# Nanobody design against a Chitinophagaceae response regulator transcription factor

Target sequence: MKKVMIIEDDEAILDALSIIFTRAGYETSGFINGNFLLEGEFDIPDLFVIDKLLLGVDGLDICKYLKGLPATQHLPIIILSATPYLQEQVKRAGADGYLEKPFSNNNLLQLAEDLLNGTNRPLH

Starting nanobody, numbered sequentially rather than by an antibody scheme: QVQLQESGGGLVQPGGSLRLSCAASGTTFRPIAMGWYRQAPGKERELVASILSSGTTKYAESVEGRFTISRDNVKNTLYLQMNSLKPEDTAMYYCRDQISKSWGQGTQVTVSS

Predicted structure:
């Protein structure tokens, strides 16, 4: 069972995202902020879904942080944003996927599947 | 604006090899998540291989061990090395930028005896 960590400060949106992924067969964990990631102990997921605009934190900074950690740098990260046209910023942060709000449930799940599907090869 | 241009398709015999290229323009130097997809006549477009920003690669089960995705960040070019080709691999092949969701126009691969 694939694990998804969702970071979204709007509790209603977080709840909706959690339901979407849980119904698709993922194990989900949802958080209203990413501060715990700086403390160094958290269950490592298979996929991160991070809202760009978080209270007091830019989701792209969380993305850069995770891509700098040995334990998580190889994991896929999807950035969600209500602000359009952030593709270049999202690319510079090292994210692997990007969706502008509003998006369909199917588009989110297909992107997650595309980033997770198949067999991994070790980095050399 | 990201623009993608596939090339390298063609007609090959079963067991043969091809290398597809996807040139990207209008994007950053930084490695990005990219994918190769294919669409056979009358079928849905399907993911064949992907490469994450980290360089981690993933493959569809049907091509595992035969295809290799790679990229050259200096040339901003994505590759798909296809070995041991089978008639079932016949399709239009597309590259995709996973962030901007841009598609190329595709390159035809036909595997026929």
């Amino acid at each position: 069972m694939k694990k998804v960590m969702i970071i979204e400060d709007d509790e209603a949106i977080l709840d909706a995202l959690s339901i979407i992924f849980t119904r698709a067969g993922y194990e989900t964990s949802g958080f209203i902020n990413g501060n715990f990631l700086l403390e160094g102990e958290f269950d490592i997921p298979d996929l991160f879904v991070i809202d760009k605009l978080l209270l007091g934190v830019d989701g792209l900074d969380i993305c850069k942080y995770l891509k700098g950690l040995p334990a998580t740098q190889h994991l896929p990260i999807i950035i969600l944003s209500a602000t359009p046209y952030l593709q270049e910023q999202v690319k510079r942060a090292g994210a692997d996927g990007y969706l502008e709000k509003p998006f369909s449930n199917n588009n989110l799940l297909q992107l997650a599947e595309d980033l997770l599907n198949g067999t991994n090869r070790p980095l050399h | 604006q990201v623009q993608l241009q596939e090339s390298g398709g063609g007609l090959v015999q079963p067991g043969g090899s091809l290398r597809l290229s996807c040139a990207a323009s209008g994007t950053t130097f930084r490695p990005i998540a990219m994918g190769w997809y294919r669409q056979a006549p009358g079928k849905e477009r399907e993911l064949v291989a992907s490469i994450l920003s980290s360089g981690t690669t993933k493959y569809a089960e049907s091509v595992e061990g035969r295809f290799t995705i790679s990229r050259d960040n200096v040339k901003n070019t994505l590759y798909l090395q296809m070995n041991s080709l089978k008639p079932e691999d016949t399709a239009m092949y597309y590259c995709r930028d996973q962030i901007s969701k841009s598609w190329g126009q595709g390159t035809q691969v036909t595997v026929s005896s």

All structures and outcomes here are model predictions, plausible but unchecked by experiment.

## CDR2 and the target's loops

Q: The starting binder has no reliable pose from which to read contacts. What does mutating S to T at position 53, in CDR2, do?

A: The mutant is superior by the score and becomes the template. T53 hydrogen-bonds to target K67, D96 and the G94 backbone, and packs against G94 and D96. Threonine keeps serine's hydroxyl and adds a methyl group, which probably helps seat it.

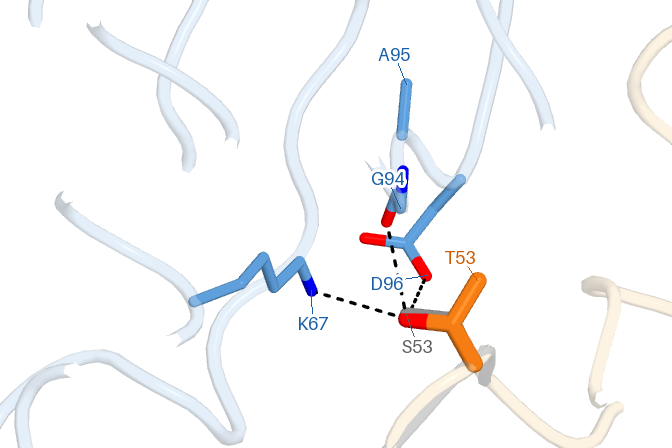
S to T at position 53, with the old side chain gray, the new one orange, and target K67, G94, A95 and D96 blue. The close-ups each come from a single predicted structure, whose polar contacts are dashed; the text goes by what most predictions agree on, which may be fewer bonds.

Q: Binder T56 grazes target H74, and D97 in CDR3 forms a salt bridge with target K91. What follows from T to S at position 56 with D to N at position 97?

A: By the score, this is far inferior. The model cannot place the binder reliably. Asparagine cannot make the salt bridge, but either mutation could be responsible.

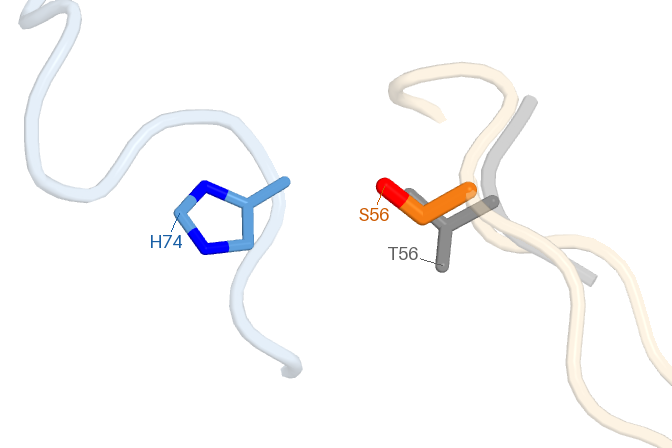
T to S at position 56, beside target H74.

Q: What about T to S at position 56 alone, at that same light contact with target H74?

A: The score is about level, and the template stays. S56 still grazes H74, while framework F67 and T68 gain hydrogen bonds to target R121. This points to the lost charge at binder position 97 as the previous mutant's problem.

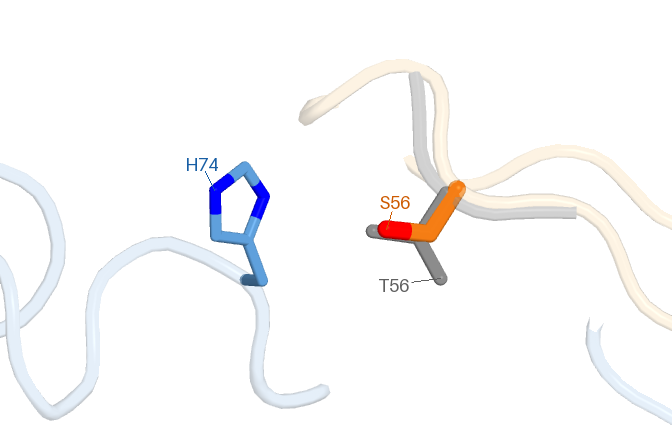
T to S at position 56, with target H74.

Q: Binder S54 rests against target H74. How does S to W at position 54 fare?

A: It is far inferior by the score. No dependable pose emerges, perhaps because the indole ring is too large for this spot.

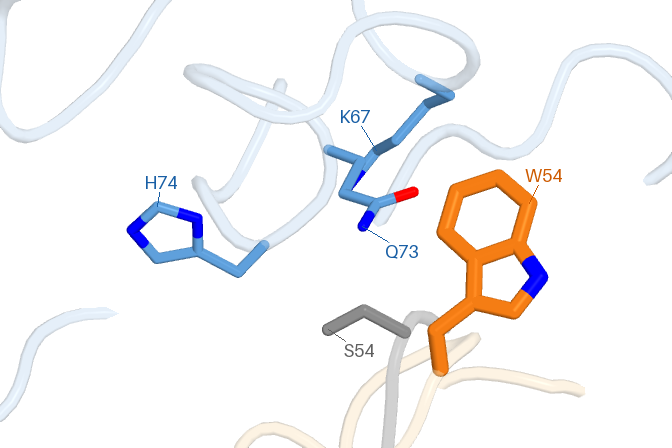
S to W at position 54, overlaid on the template's pose near target K67, Q73 and H74.

## CDR3 and CDR1 along the target's strand and helices

Q: In CDR3, S100 brushes target Q87, and K101 hydrogen-bonds to the backbone of target Y98. What comes of S to L at position 100 with K to T at position 101?

A: The score marks this mutant as inferior. Its pose is uncertain. Threonine may be too short to reach the backbone, or leucine may suit its polar neighbour poorly.

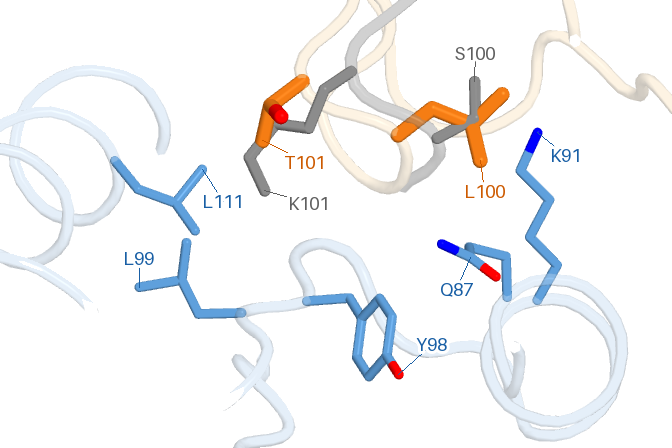
S to L at position 100 and K to T at position 101, near target Q87, K91 and Y98.

Q: I32 in CDR1 packs against target K91, while Q98 in CDR3 lightly meets target D96, G97, Y98, L111 and D114. What happens with I to E at position 32 and Q to K at position 98?

A: The pair is far inferior by the score. The binder has no settled placement. Although opposite charges lie nearby, both new charges may be costly to bury beside nonpolar groups.

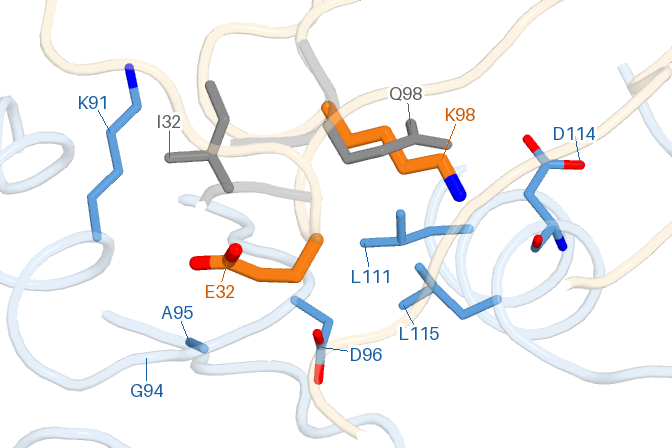
I to E at position 32 and Q to K at position 98, overlaid on the template's pose near target K91, D96, L111 and D114.

Q: Binder Q98 has only those light contacts, and S100 just reaches target Q87. How about Q to V at position 98 with S to Y at position 100?

A: This mutant proves far inferior by the score, again without a trustworthy pose. Valine may fill too little space, or tyrosine too much.

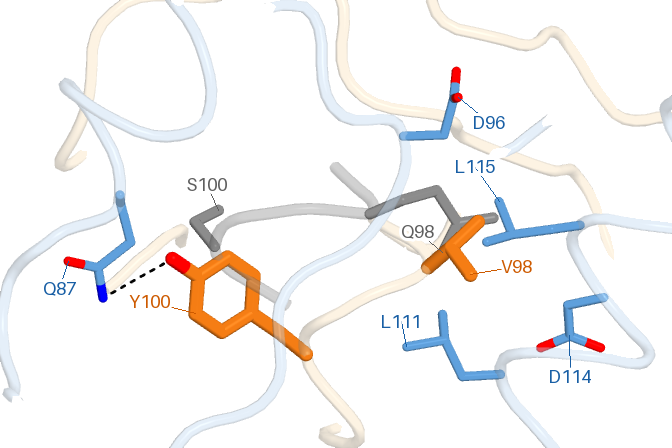
Q to V at position 98 and S to Y at position 100, near target Q87, L111 and D114.

Q: Binder R30 forms a salt bridge with target E88 and lies against the like-charged R92. Binder I99 packs on target Q87, V90, K91 and residues 96 to 98. What do R to W at position 30 and I to R at position 99 bring?

A: The result is far inferior by the score. No reliable pose remains. Losing the salt bridge and pushing a positive charge toward V90 and K91 are both plausible causes.

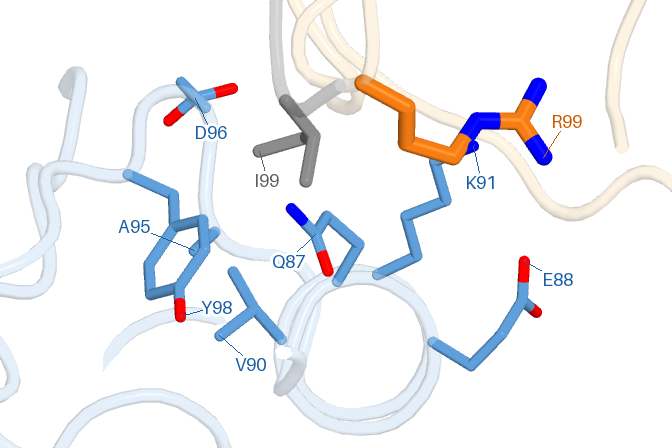
I to R at position 99, overlaid on the template's pose near target Q87, V90, K91 and Y98.

Q: Binder Q98 skims the patch around target L111, and K101 bonds to the target's Y98 backbone. What is the effect of Q to F at position 98 with K to N at position 101?

A: Far superior by the score, this mutant becomes the template. F98 packs on target L111, D114 and L115 and pairs backbone to backbone with target Y98. N101 preserves the hydrogen bond. Binder R96 gains a salt bridge to target D114, while L52 leaves target D96. An aromatic ring covering two leucines is an appealing explanation, though neither mutation is tested alone.

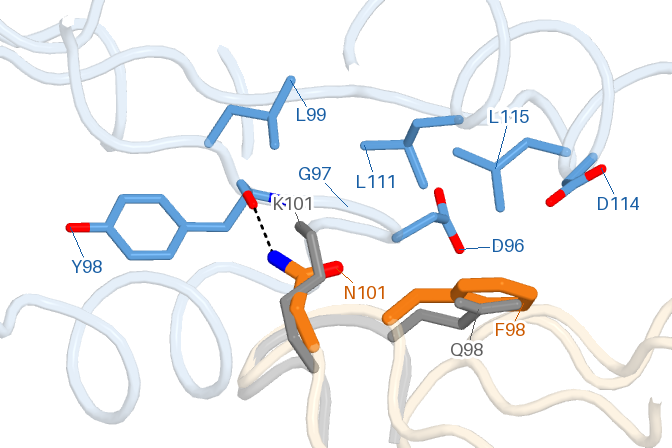
Q to F at position 98 and K to N at position 101, near target Y98, L111, D114 and L115.

Q: Binder S100 still only brushes target Q87. What does S to T at position 100 do?

A: The score hardly moves, so the template stays. T100 packs against Q87, and binder T57 and K58 gain contacts with target R121 and N120. Extra contacts evidently need not improve a design.

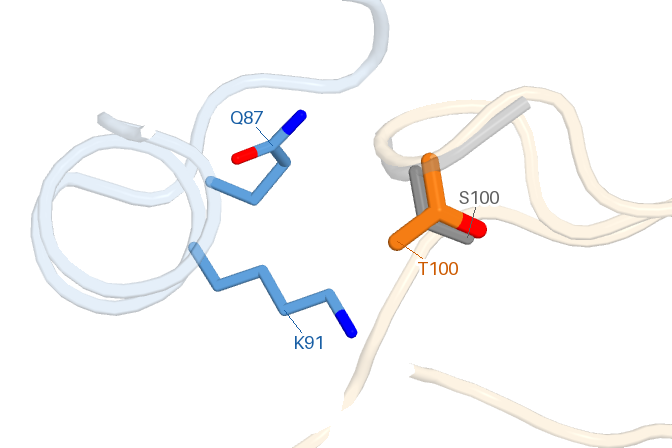
S to T at position 100, near target Q87 and K91.

Q: In CDR1, T28 grazes target E88 and I32 leans on target K91. What about T to S at position 28 with I to Y at position 32?

A: The mutant roughly ties by the score and is not kept. S28 hydrogen-bonds to E88, and Y32 packs on K91. Binder T53 gains a bond to the target's A95 backbone but loses those to K67 and G94, so gains and losses may cancel.

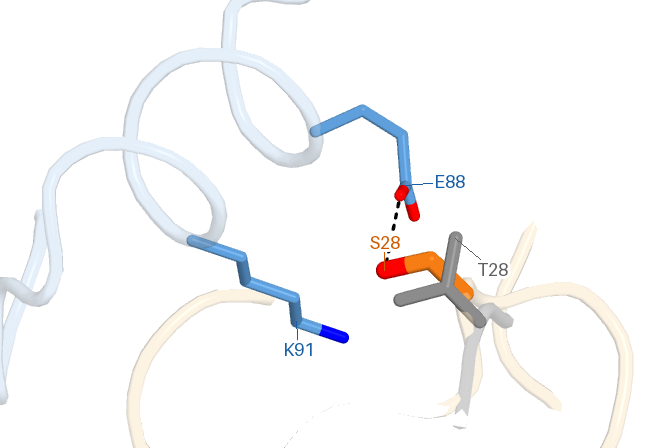
T to S at position 28, near target E88 and K91.

Q: Binder T27 hydrogen-bonds to target K91, and F98 covers target L111, D114 and L115. How do T to S at position 27 and F to R at position 98 fare?

A: Together they are far inferior by the score. S27 makes no lasting contact. R98 keeps the backbone pairing, touches both leucines and bonds to the target's D96 backbone, but stops packing on D114. The lost K91 bond and a charge beside the leucines may each contribute.

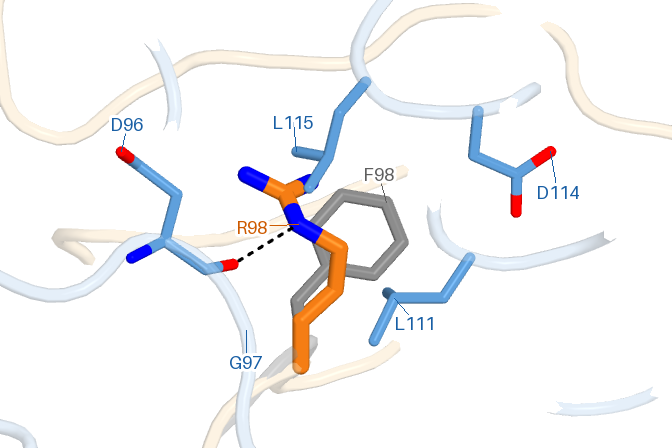
F to R at position 98, near target D96, L111, D114 and L115.

## The surface around target D96 and D114

Q: In CDR2, S50 just reaches target D114 and L52 packs on target P76. What results from S to D at position 50 with L to I at position 52?

A: The score rates this far inferior. D50 sits near target D114 and L115, I52 makes only glancing contacts, and binder T27 loses its bond to target K91. Repulsion between the aspartates and looser packing on P76 are likely factors.

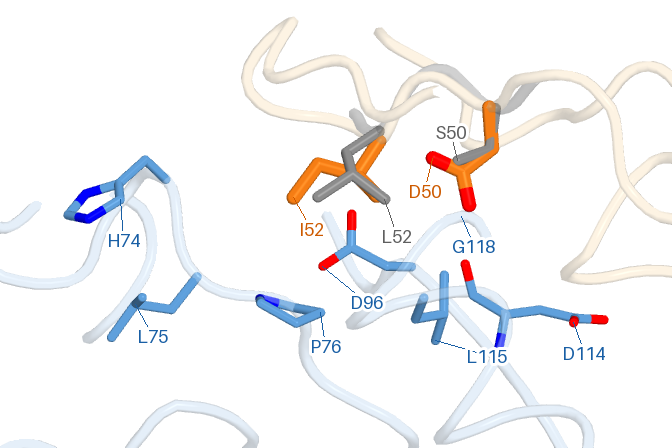
S to D at position 50 and L to I at position 52, near target P76, D114 and L115.

Q: Binder I32 rests on target K91, and I99 on target Q87, V90 and residues 95 to 98. What happens with I to Y at position 32 and I to V at position 99?

A: The score is essentially unchanged, and the template stands. Y32 has no steady contact, but V99 holds much of the same patch, probably because it too is branched and nonpolar. Binder F98 loses its backbone pairing, while T57 gains bonds to target R121.

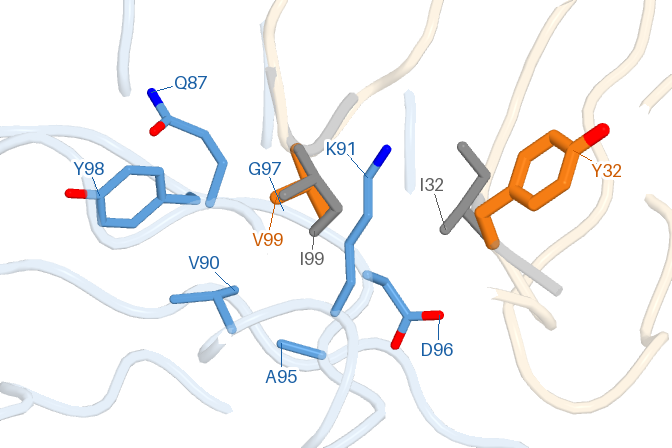
I to Y at position 32 and I to V at position 99, near target V90, K91 and Y98.

Q: R96 in CDR3 forms a salt bridge with target D114. What does R to N at position 96 do?

A: This single mutation is far inferior by the score. N96 makes no steady contact, framework Y37 loses its hold on D114, and binder S100 replaces T27 in bonding to target K91. Arginine's reach and charge appear to anchor this region.

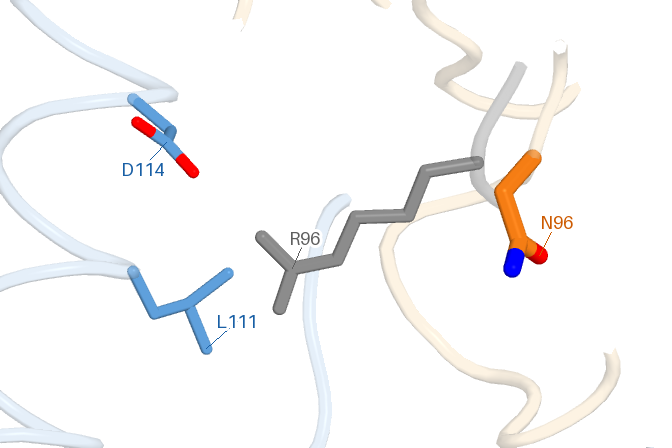
R to N at position 96, near target L111 and D114.

Q: Binder L52 packs on target P76, and T56 grazes target H74 and N120. What about L to F at position 52 with T to S at position 56?

A: By the score, the mutant is inferior. F52 moves from P76 to target D96 and L115, S56 hydrogen-bonds to H74, and binder F98 stops packing on target D114. Since serine at 56 was neutral on the earlier template, the bulkier phenylalanine is the likelier cause.

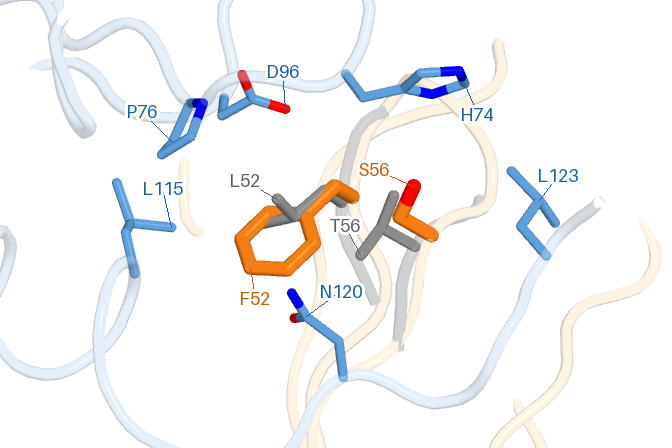
L to F at position 52 and T to S at position 56, near target H74, P76, D96 and L115.

## What the target wants

The best design carries S to T at position 53, Q to F at position 98 and K to N at position 101. It is far superior to the start by the score, with a moderately confident predicted interface.

Final sequence: QVQLQESGGGLVQPGGSLRLSCAASGTTFRPIAMGWYRQAPGKERELVASILTSGTTKYAESVEGRFTISRDNVKNTLYLQMNSLKPEDTAMYYCRDFISNSWGQGTQVTVSS

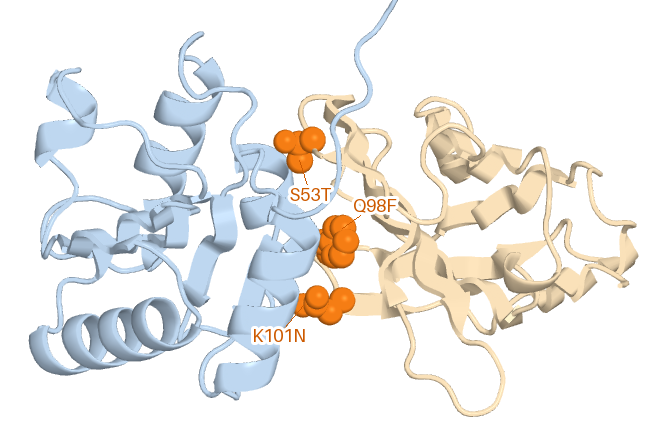
The final complex, with the target pale blue, the binder pale orange and the changed side chains as orange spheres.

The predictions favor threonine at binder position 53, bonding around target D96, and arginine at 96, joining Y37 at target D114. They favor an aromatic ring at binder 98 over target L111 and L115 together with asparagine at 101, and a branched nonpolar residue at 99 against target V90. Leucine at binder 52 and threonine at 27 seem worth keeping, as does aspartate at 97, whose salt bridge is seen in the earlier template.

The binder appears to tolerate serine or threonine at 28, 56 and 100, and tyrosine at 32. The predictions argue against tryptophan at 54 and removing the charge at 96. Less firmly, because these come from paired mutations, they discourage an acid at 50 and positive charges at 98 or 99.